Side-chain swaps in a minibinder against a phage terminase large subunit

The target is a phage terminase large subunit from Hyphomicrobiales, possibly a single domain of it.

Target sequence: MRCRAWDFAATQPKPGKQPDWTVGLRMAKVGGIFYVEDVRRDRWSPGDVEKNLKNTASQDGLDVRIRMPEDPGAAGKSDTATKIKLLAGYDVQAIRPTGEKTVRAKPASAQAEAGNVKLVRGPWNETFLDEICAFPNAQHDDQVDAFADALNELALGSTFIL

Starting binder: MRRRRFSDDDDDIEDLIPGYYVELSPPGFPNLAVLDYEDEDEAIEFGKKMIKKMRKNHPDEDADYDYRVLDDDDEEEVYLRLDLDDNRRRRR

The predicted pose of the binder on its target:
Amino acid sequence: MRCRAWDFAATQPKPGKQPDWTVGLRMAKVGGIFYVEDVRRDRWSPGDVEKNLKNTASQDGLDVRIRMPEDPGAAGKSDTATKIKLLAGYDVQAIRPTGEKTVRAKPASAQAEAGNVKLVRGPWNETFLDEICAFPNAQHDDQVDAFADALNELALGSTFIL
Amino acid sequence: MRRRRFSDDDDDIEDLIPGYYVELSPPGFPNLAVLDYEDEDEAIEFGKKMIKKMRKNHPDEDADYDYRVLDDDDEEEVYLRLDLDDNRRRRR
Repeated sequence: MRCRAWDFAATQPKPGKQPDWTVGLRMAKVGGIFYVEDVRRDRWSPGDVEKNLKNTASQDGLDVRIRMPEDPGAAGKSDTATKIKLLAGYDVQAIRPTGEKTVRAKPASAQAEAGNVKLVRGPWNETFLDEICAFPNAQHDDQVDAFADALNELALGSTFIL
Repeated sequence: MRRRRFSDDDDDIEDLIPGYYVELSPPGFPNLAVLDYEDEDEAIEFGKKMIKKMRKNHPDEDADYDYRVLDDDDEEEVYLRLDLDDNRRRRR
């Protein structure tokens, strides 16, 4: 099973200011191992975020779940609803972060400690590991947030066996 | 730890991708492995680069960050350095 977890820039910057980072992390769970397959990360404008959401969903395929955060407030809910509508036909859902950042990352940390997290070689590896190495004191934690969200999504998808 | 043979509709039998992988143990996320390096020297250079960054980000001289380059499927260890998370470095 596979998902792509998104972490969007929190707000549109003022004219002349760079947007914050947007991250889309794709993960696969196979035989109890979590594979980080691809990390897309850029400072897209709001229009480019929507374009890349569509393009990424098409490239990933219908079998990849899509998870995204719901920004607070009425504007954030409207933006989320637009993105969900844009992705009609895909398994897309909004998630609300609960608890503190370090607590939400604990399942990913535990799976890594158990040797159950693997990274597929790609141009994104170095930047991803830079953020991981500096967590929780990093300048940015958008990739760690996406990583934690993807793992939490796939870990909860296990069939319970009596 | 190879990705091949994980596909449910695998009609593409094992592009036998020779594989080295680089194992790293950043604080909080130990035992991360980067898979599918075809070139042993490329894997080693990546591991060296990342260890330098880890030591810079965590400048505790008593901490010992390391990487491992392992040959996929052969279990042959091409270049080994131990992480301190569960092991203590011994120096002479």

All structures and binding effects described here come from computation, and none has been measured.

Round 1 makes R3W and V34K in the starting binder. Arg3 has no steady contact, while Val34, on the second strand, rests against target Leu119 and Arg121. The variant is predicted to engage the target less strongly than the start, which remains the incumbent. No reliable complex emerges. A charge beside target Leu119 may be unfavorable, but the swaps are not tested separately.

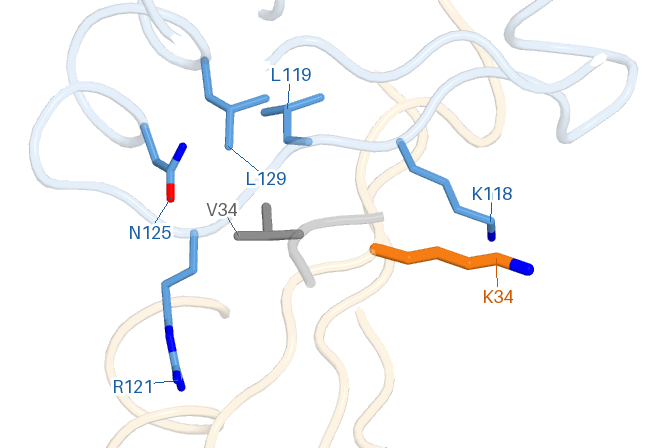
V34K near target Leu119 and Arg121, with the old side chain gray, the new one orange and target residues blue. Each close-up shows one of several predicted models, with close polar atoms joined by dashes; only those that persist from model to model count as bonds in the text.

Round 2 pairs M1R with L24F. Met1 grazes target Lys118, and Leu24, on the first strand, meets target Leu129. Predicted affinity improves, and both swaps are kept. Arg1 makes no steady contact, whereas Phe24 still meets target Leu129, so the ring may cover this hydrophobic spot more fully.

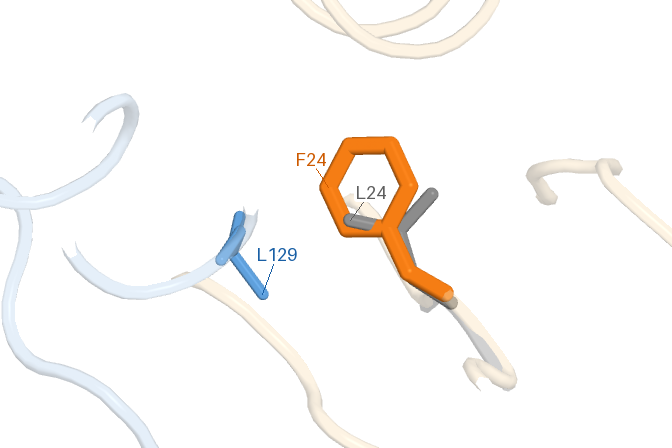
L24F beside target Leu129.

Round 3 combines R4Y, P30S and K53R. Arg4 has no steady partner, loop residue Pro30 leans on target Glu113, and Lys53, on the second helix, brushes target Glu126 and Asp130. Computed binding is down. Tyr4 reaches target Tyr35, Glu37 and Val120, and Arg53 forms salt bridges with target Glu126 and Asp130. However, Ser30 makes only light contact, and binder His58 loses its hydrogen bond to target Asp130. These losses may outweigh the gains.

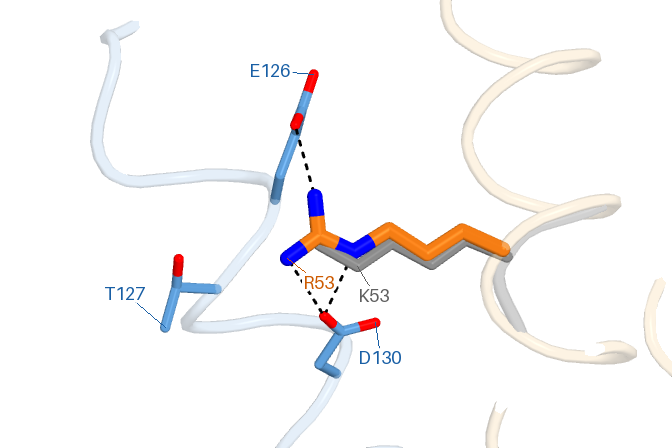
K53R near target Glu126 and Asp130.

Round 4 tries Y37W and F46D. Tyr37 lies against target Arg121, and Phe46, on the second helix, covers target Glu126 and Leu129. The prediction flags a possible affinity loss. Trp37 keeps its contact and Asp46 pairs with target Arg121, but binder positions 46 and 50 both release target Leu129. The salt bridge seems a poor exchange for hydrophobic cover.

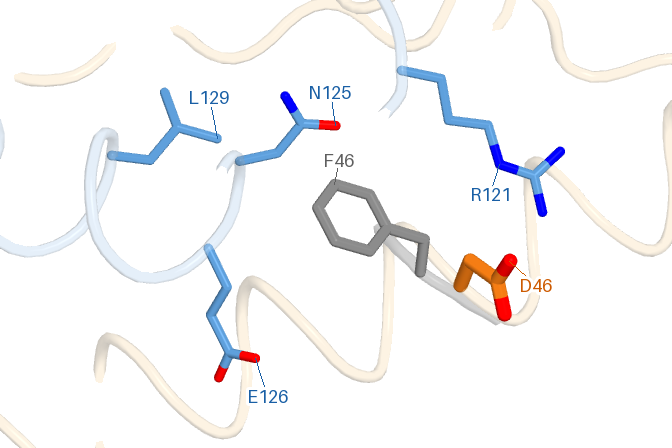
F46D among target Arg121, Glu126 and Leu129.

Round 5 introduces F46K and Y65V, replacing the same phenylalanine and a loop tyrosine that rests on target Cys133. The modelled variant engages the target far less strongly than the incumbent. Neither new side chain holds a contact and the binder shifts, plausibly because two aromatic supports go at once.

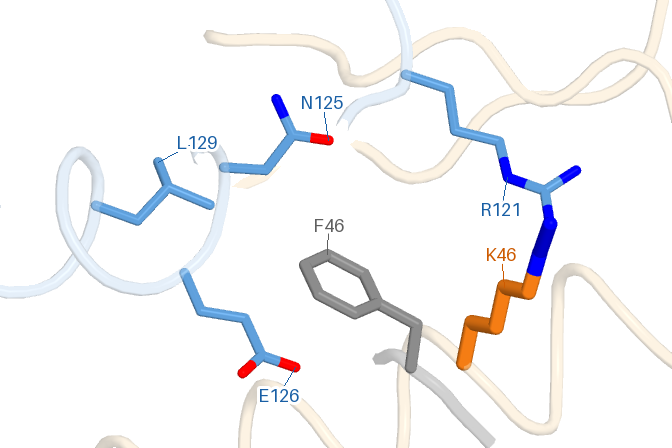
F46K with target Glu126 and Leu129.

Round 6 makes F29V, Y37W and K53R. Phe29 reaches from a loop into a pocket of target Ala108, Ser109, Ala112, Ile132, Phe135 and Phe147. Tyr37 meets target Arg121, and Lys53 skims target Glu126 and Asp130. Predicted affinity is reduced. Trp37 keeps its partner and Arg53 gains salt bridges, but Val29 only grazes target Ala112, and the binder shifts, shedding nearby hydrogen bonds. Valine is probably too small for the pocket.

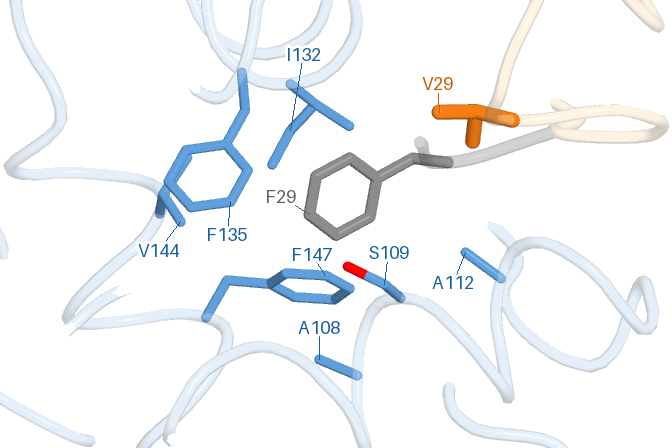
F29V with target Ala112, Ile132, Phe135 and Phe147.

Round 7 tests N31W and N57Q. Asn31, on the second strand, hydrogen-bonds to the backbone of target Glu113, and Asn57, on the second helix, to target Asp130. Computed binding is sharply down. No dependable complex is available to explain this, though a bulky ring and a longer amide could each disrupt a closely fitted hydrogen bond.

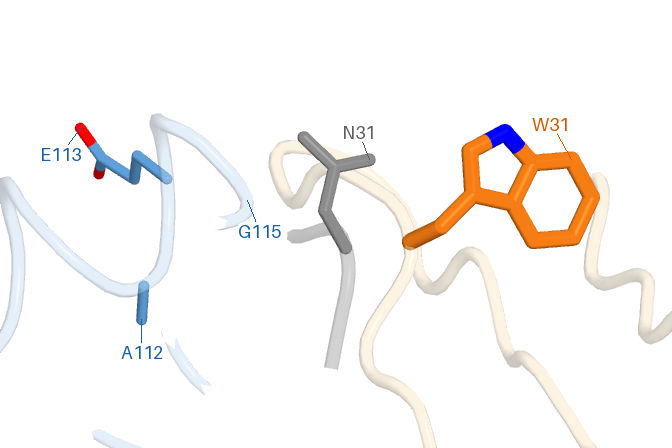
N31W near target Ala112, Glu113 and Gly115.

Round 8 brings D36L and F46M. Asp36 lightly touches target Val120 and Arg121, while Phe46 covers target Glu126 and Leu129. A possible loss of affinity is predicted. Leu36 stays marginal, Met46 only brushes target Glu126, and the binder moves. A flexible hydrophobic chain apparently cannot stand in for the ring.

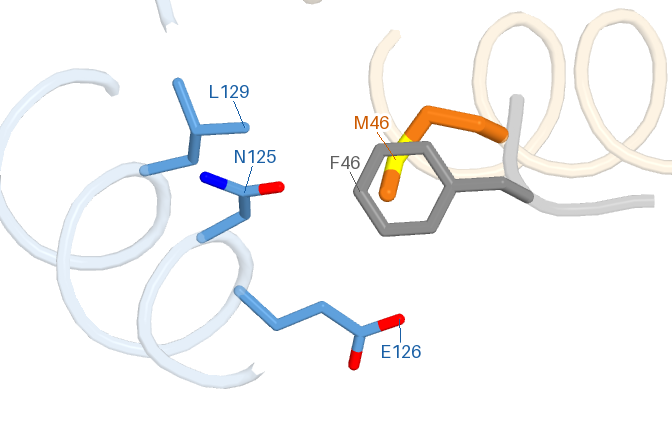
F46M with target Asn125, Glu126 and Leu129.

Round 9 joins D12W to F29I. Asp12, on the first helix, has no steady contact, and Phe29 occupies its pocket. The variant is expected to engage the target less strongly than the incumbent. Trp12 finds target Tyr35 and Glu37, but Ile29 meets only target Ile132 and Cys133 in a shifted complex. Like valine, isoleucine seems to leave the pocket underfilled.

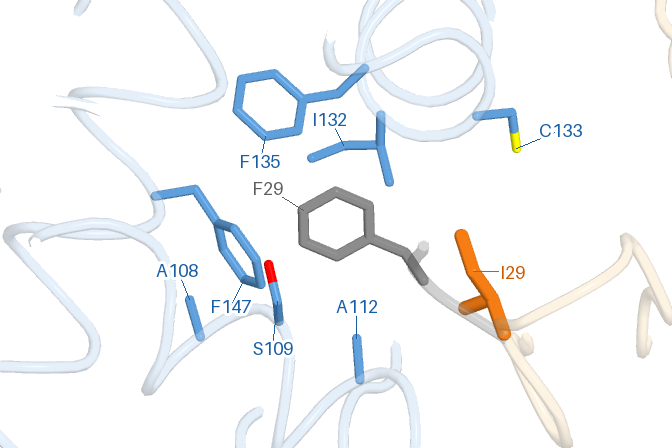
F29I with target Ile132, Cys133, Phe135 and Phe147.

Round 10 applies P26G and Y65F, both in loops. Pro26 sits against target Ile132 and Cys133, and Tyr65 against the same cysteine. Predicted affinity improves, and this design becomes the incumbent. Gly26 makes little contact, while Phe65 adds target Ala134. As the binder resettles, its Gly28 trades a hydrogen bond to target Ser109 for backbone bonds with target Cys133 and Phe135, and its Phe29 bonds to the backbone of target Ile132. A more flexible loop, a less polar ring or both may be responsible.

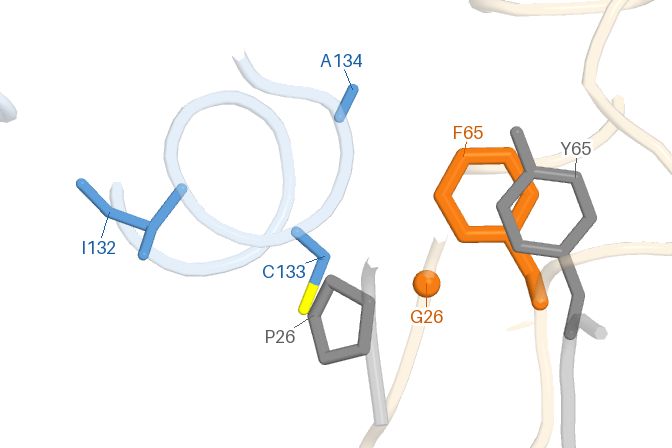
Y65F and P26G near target Ile132, Cys133 and Ala134.

Round 11 makes E14L in the first helix and L84K in a loop, neither position steadily touching the target. Computed binding is down. The new side chains find no partners either, so contacts do not explain the result.

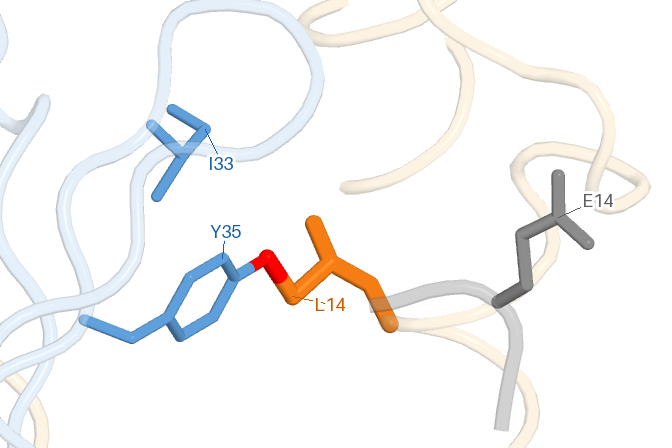
E14L with target Ile33 and Tyr35, the old binder overlaid on the new pose.

Round 12 tries L32M and F46L. Leu32, on the second strand, nestles against target Val117, Leu129 and Ile132, and Phe46 covers target Glu126 and Leu129. The prediction points to a possible affinity loss. Met32 meets target Val117, Leu119 and Phe147, Leu46 retains only target Glu126, and binder Gly28 loses its backbone pairing as the complex shifts. Both swapped positions leave target Leu129, a likely cost.

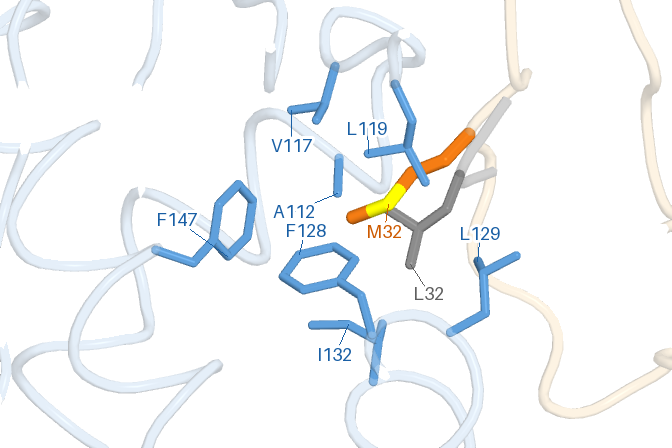
L32M among target Val117, Leu119, Leu129 and Phe147.

Round 13 pairs R5M with A33K. Arg5 has no steady contact, and Ala33 bonds backbone to backbone with target Leu119. The variant is predicted to engage the target about as strongly as the incumbent, which stays. Met5 finds no partner, while Lys33 keeps the bond and also touches target Lys118. A main-chain interaction presumably depends little on this side chain.

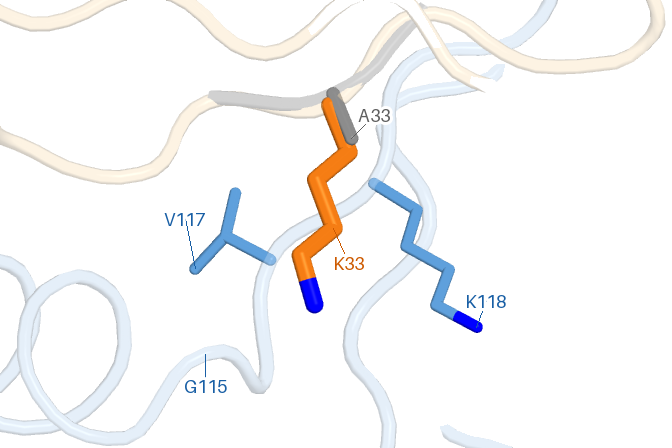
A33K near target Val117 and Lys118.

Round 14 places N31I, L32Y and D36N on the second strand. Asn31 hydrogen-bonds to the backbone of target Ala112 and Glu113, Leu32 sits in its hydrophobic patch, and the Asp36 backbone bonds to target Arg121. Predicted affinity is greatly reduced. Ile31 makes a backbone bond with target Ala112, Tyr32 adds that alanine to its contacts, and Asn36 loses its bond. The binder shifts and its Gly28 backbone pairing breaks, perhaps because tyrosine crowds the patch or isoleucine lacks the anchoring amide.

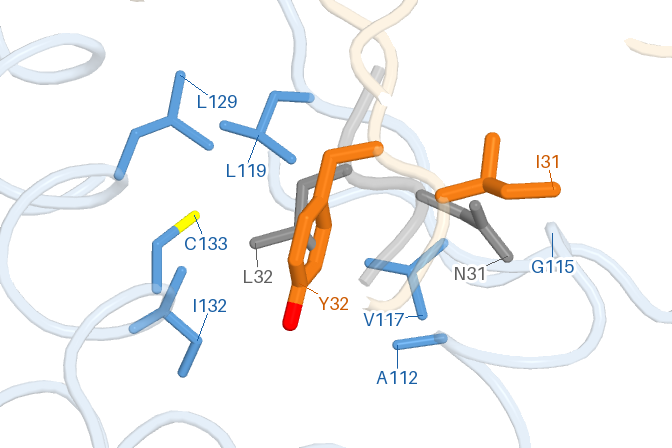
L32Y and N31I near target Ala112, Val117, Leu129 and Ile132.

Round 15 makes the loop swaps I17N, P27A and P30S. Ile17 has no steady contact, Pro27 skims target Cys133 through Phe135, and Pro30 leans on target Ala112 and Glu113. Computed binding is up, and the swaps are kept. Asn17 has no partner and Ser30 touches only lightly. Ala27, which has the backbone NH that proline lacks, takes over the bond to target Cys133 from Gly28, which regains target Ser109. P30S also appears in a losing round, so P27A is the likelier contributor, though it is never isolated.

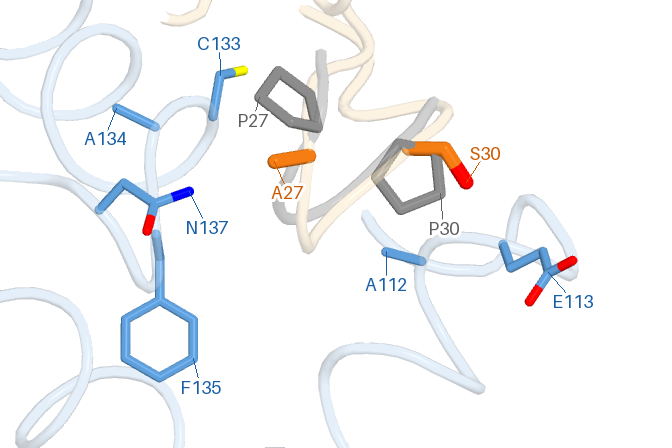
P27A and P30S near target Ala112, Glu113, Cys133 and Phe135.

The best design carries M1R, I17N, L24F, P26G, P27A, P30S and Y65F, and is predicted to bind far better than the start, with a confidently modelled interface.

Final binder: RRRRRFSDDDDDIEDLNPGYYVEFSGAGFSNLAVLDYEDEDEAIEFGKKMIKKMRKNHPDEDADFDYRVLDDDDEEEVYLRLDLDDNRRRRR

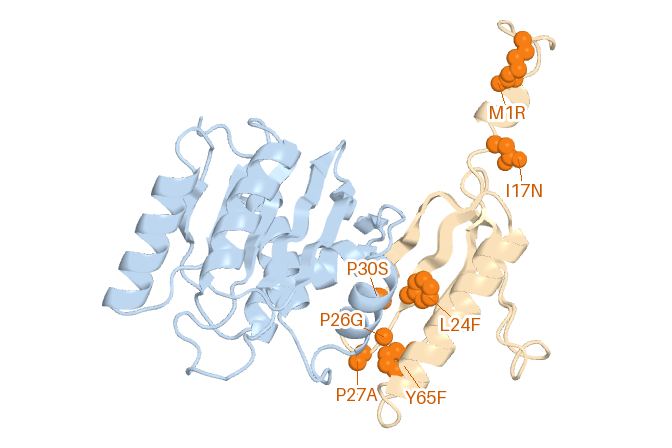
The final complex, with the target pale blue, the binder pale orange and side chains that differ from the start as orange spheres.

The predictions favor a binder with phenylalanine at 29 for the pocket around target Phe135 and Phe147, at 24 and 46 over target Leu129, and at 65 against target Cys133 and Ala134. Its second strand pairs with the backbone of target Leu119, with Asn31 as a polar anchor and mid-sized hydrophobic residues at 32 and 34, while position 33 tolerates lysine. Glycine and alanine at 26 and 27 appear to help the loop bond to the target backbone. Around this core, binder Lys49 and Lys53 pair with target Glu126, and binder Asn57 and His58 with target Asp130. Although every swap comes in combination, the results argue against non-aromatic residues at 29 or 46, bulky hydrophobic ones at 31, methionine or tyrosine at 32, lysine at 34, and trading core packing for salt bridges or peripheral contacts.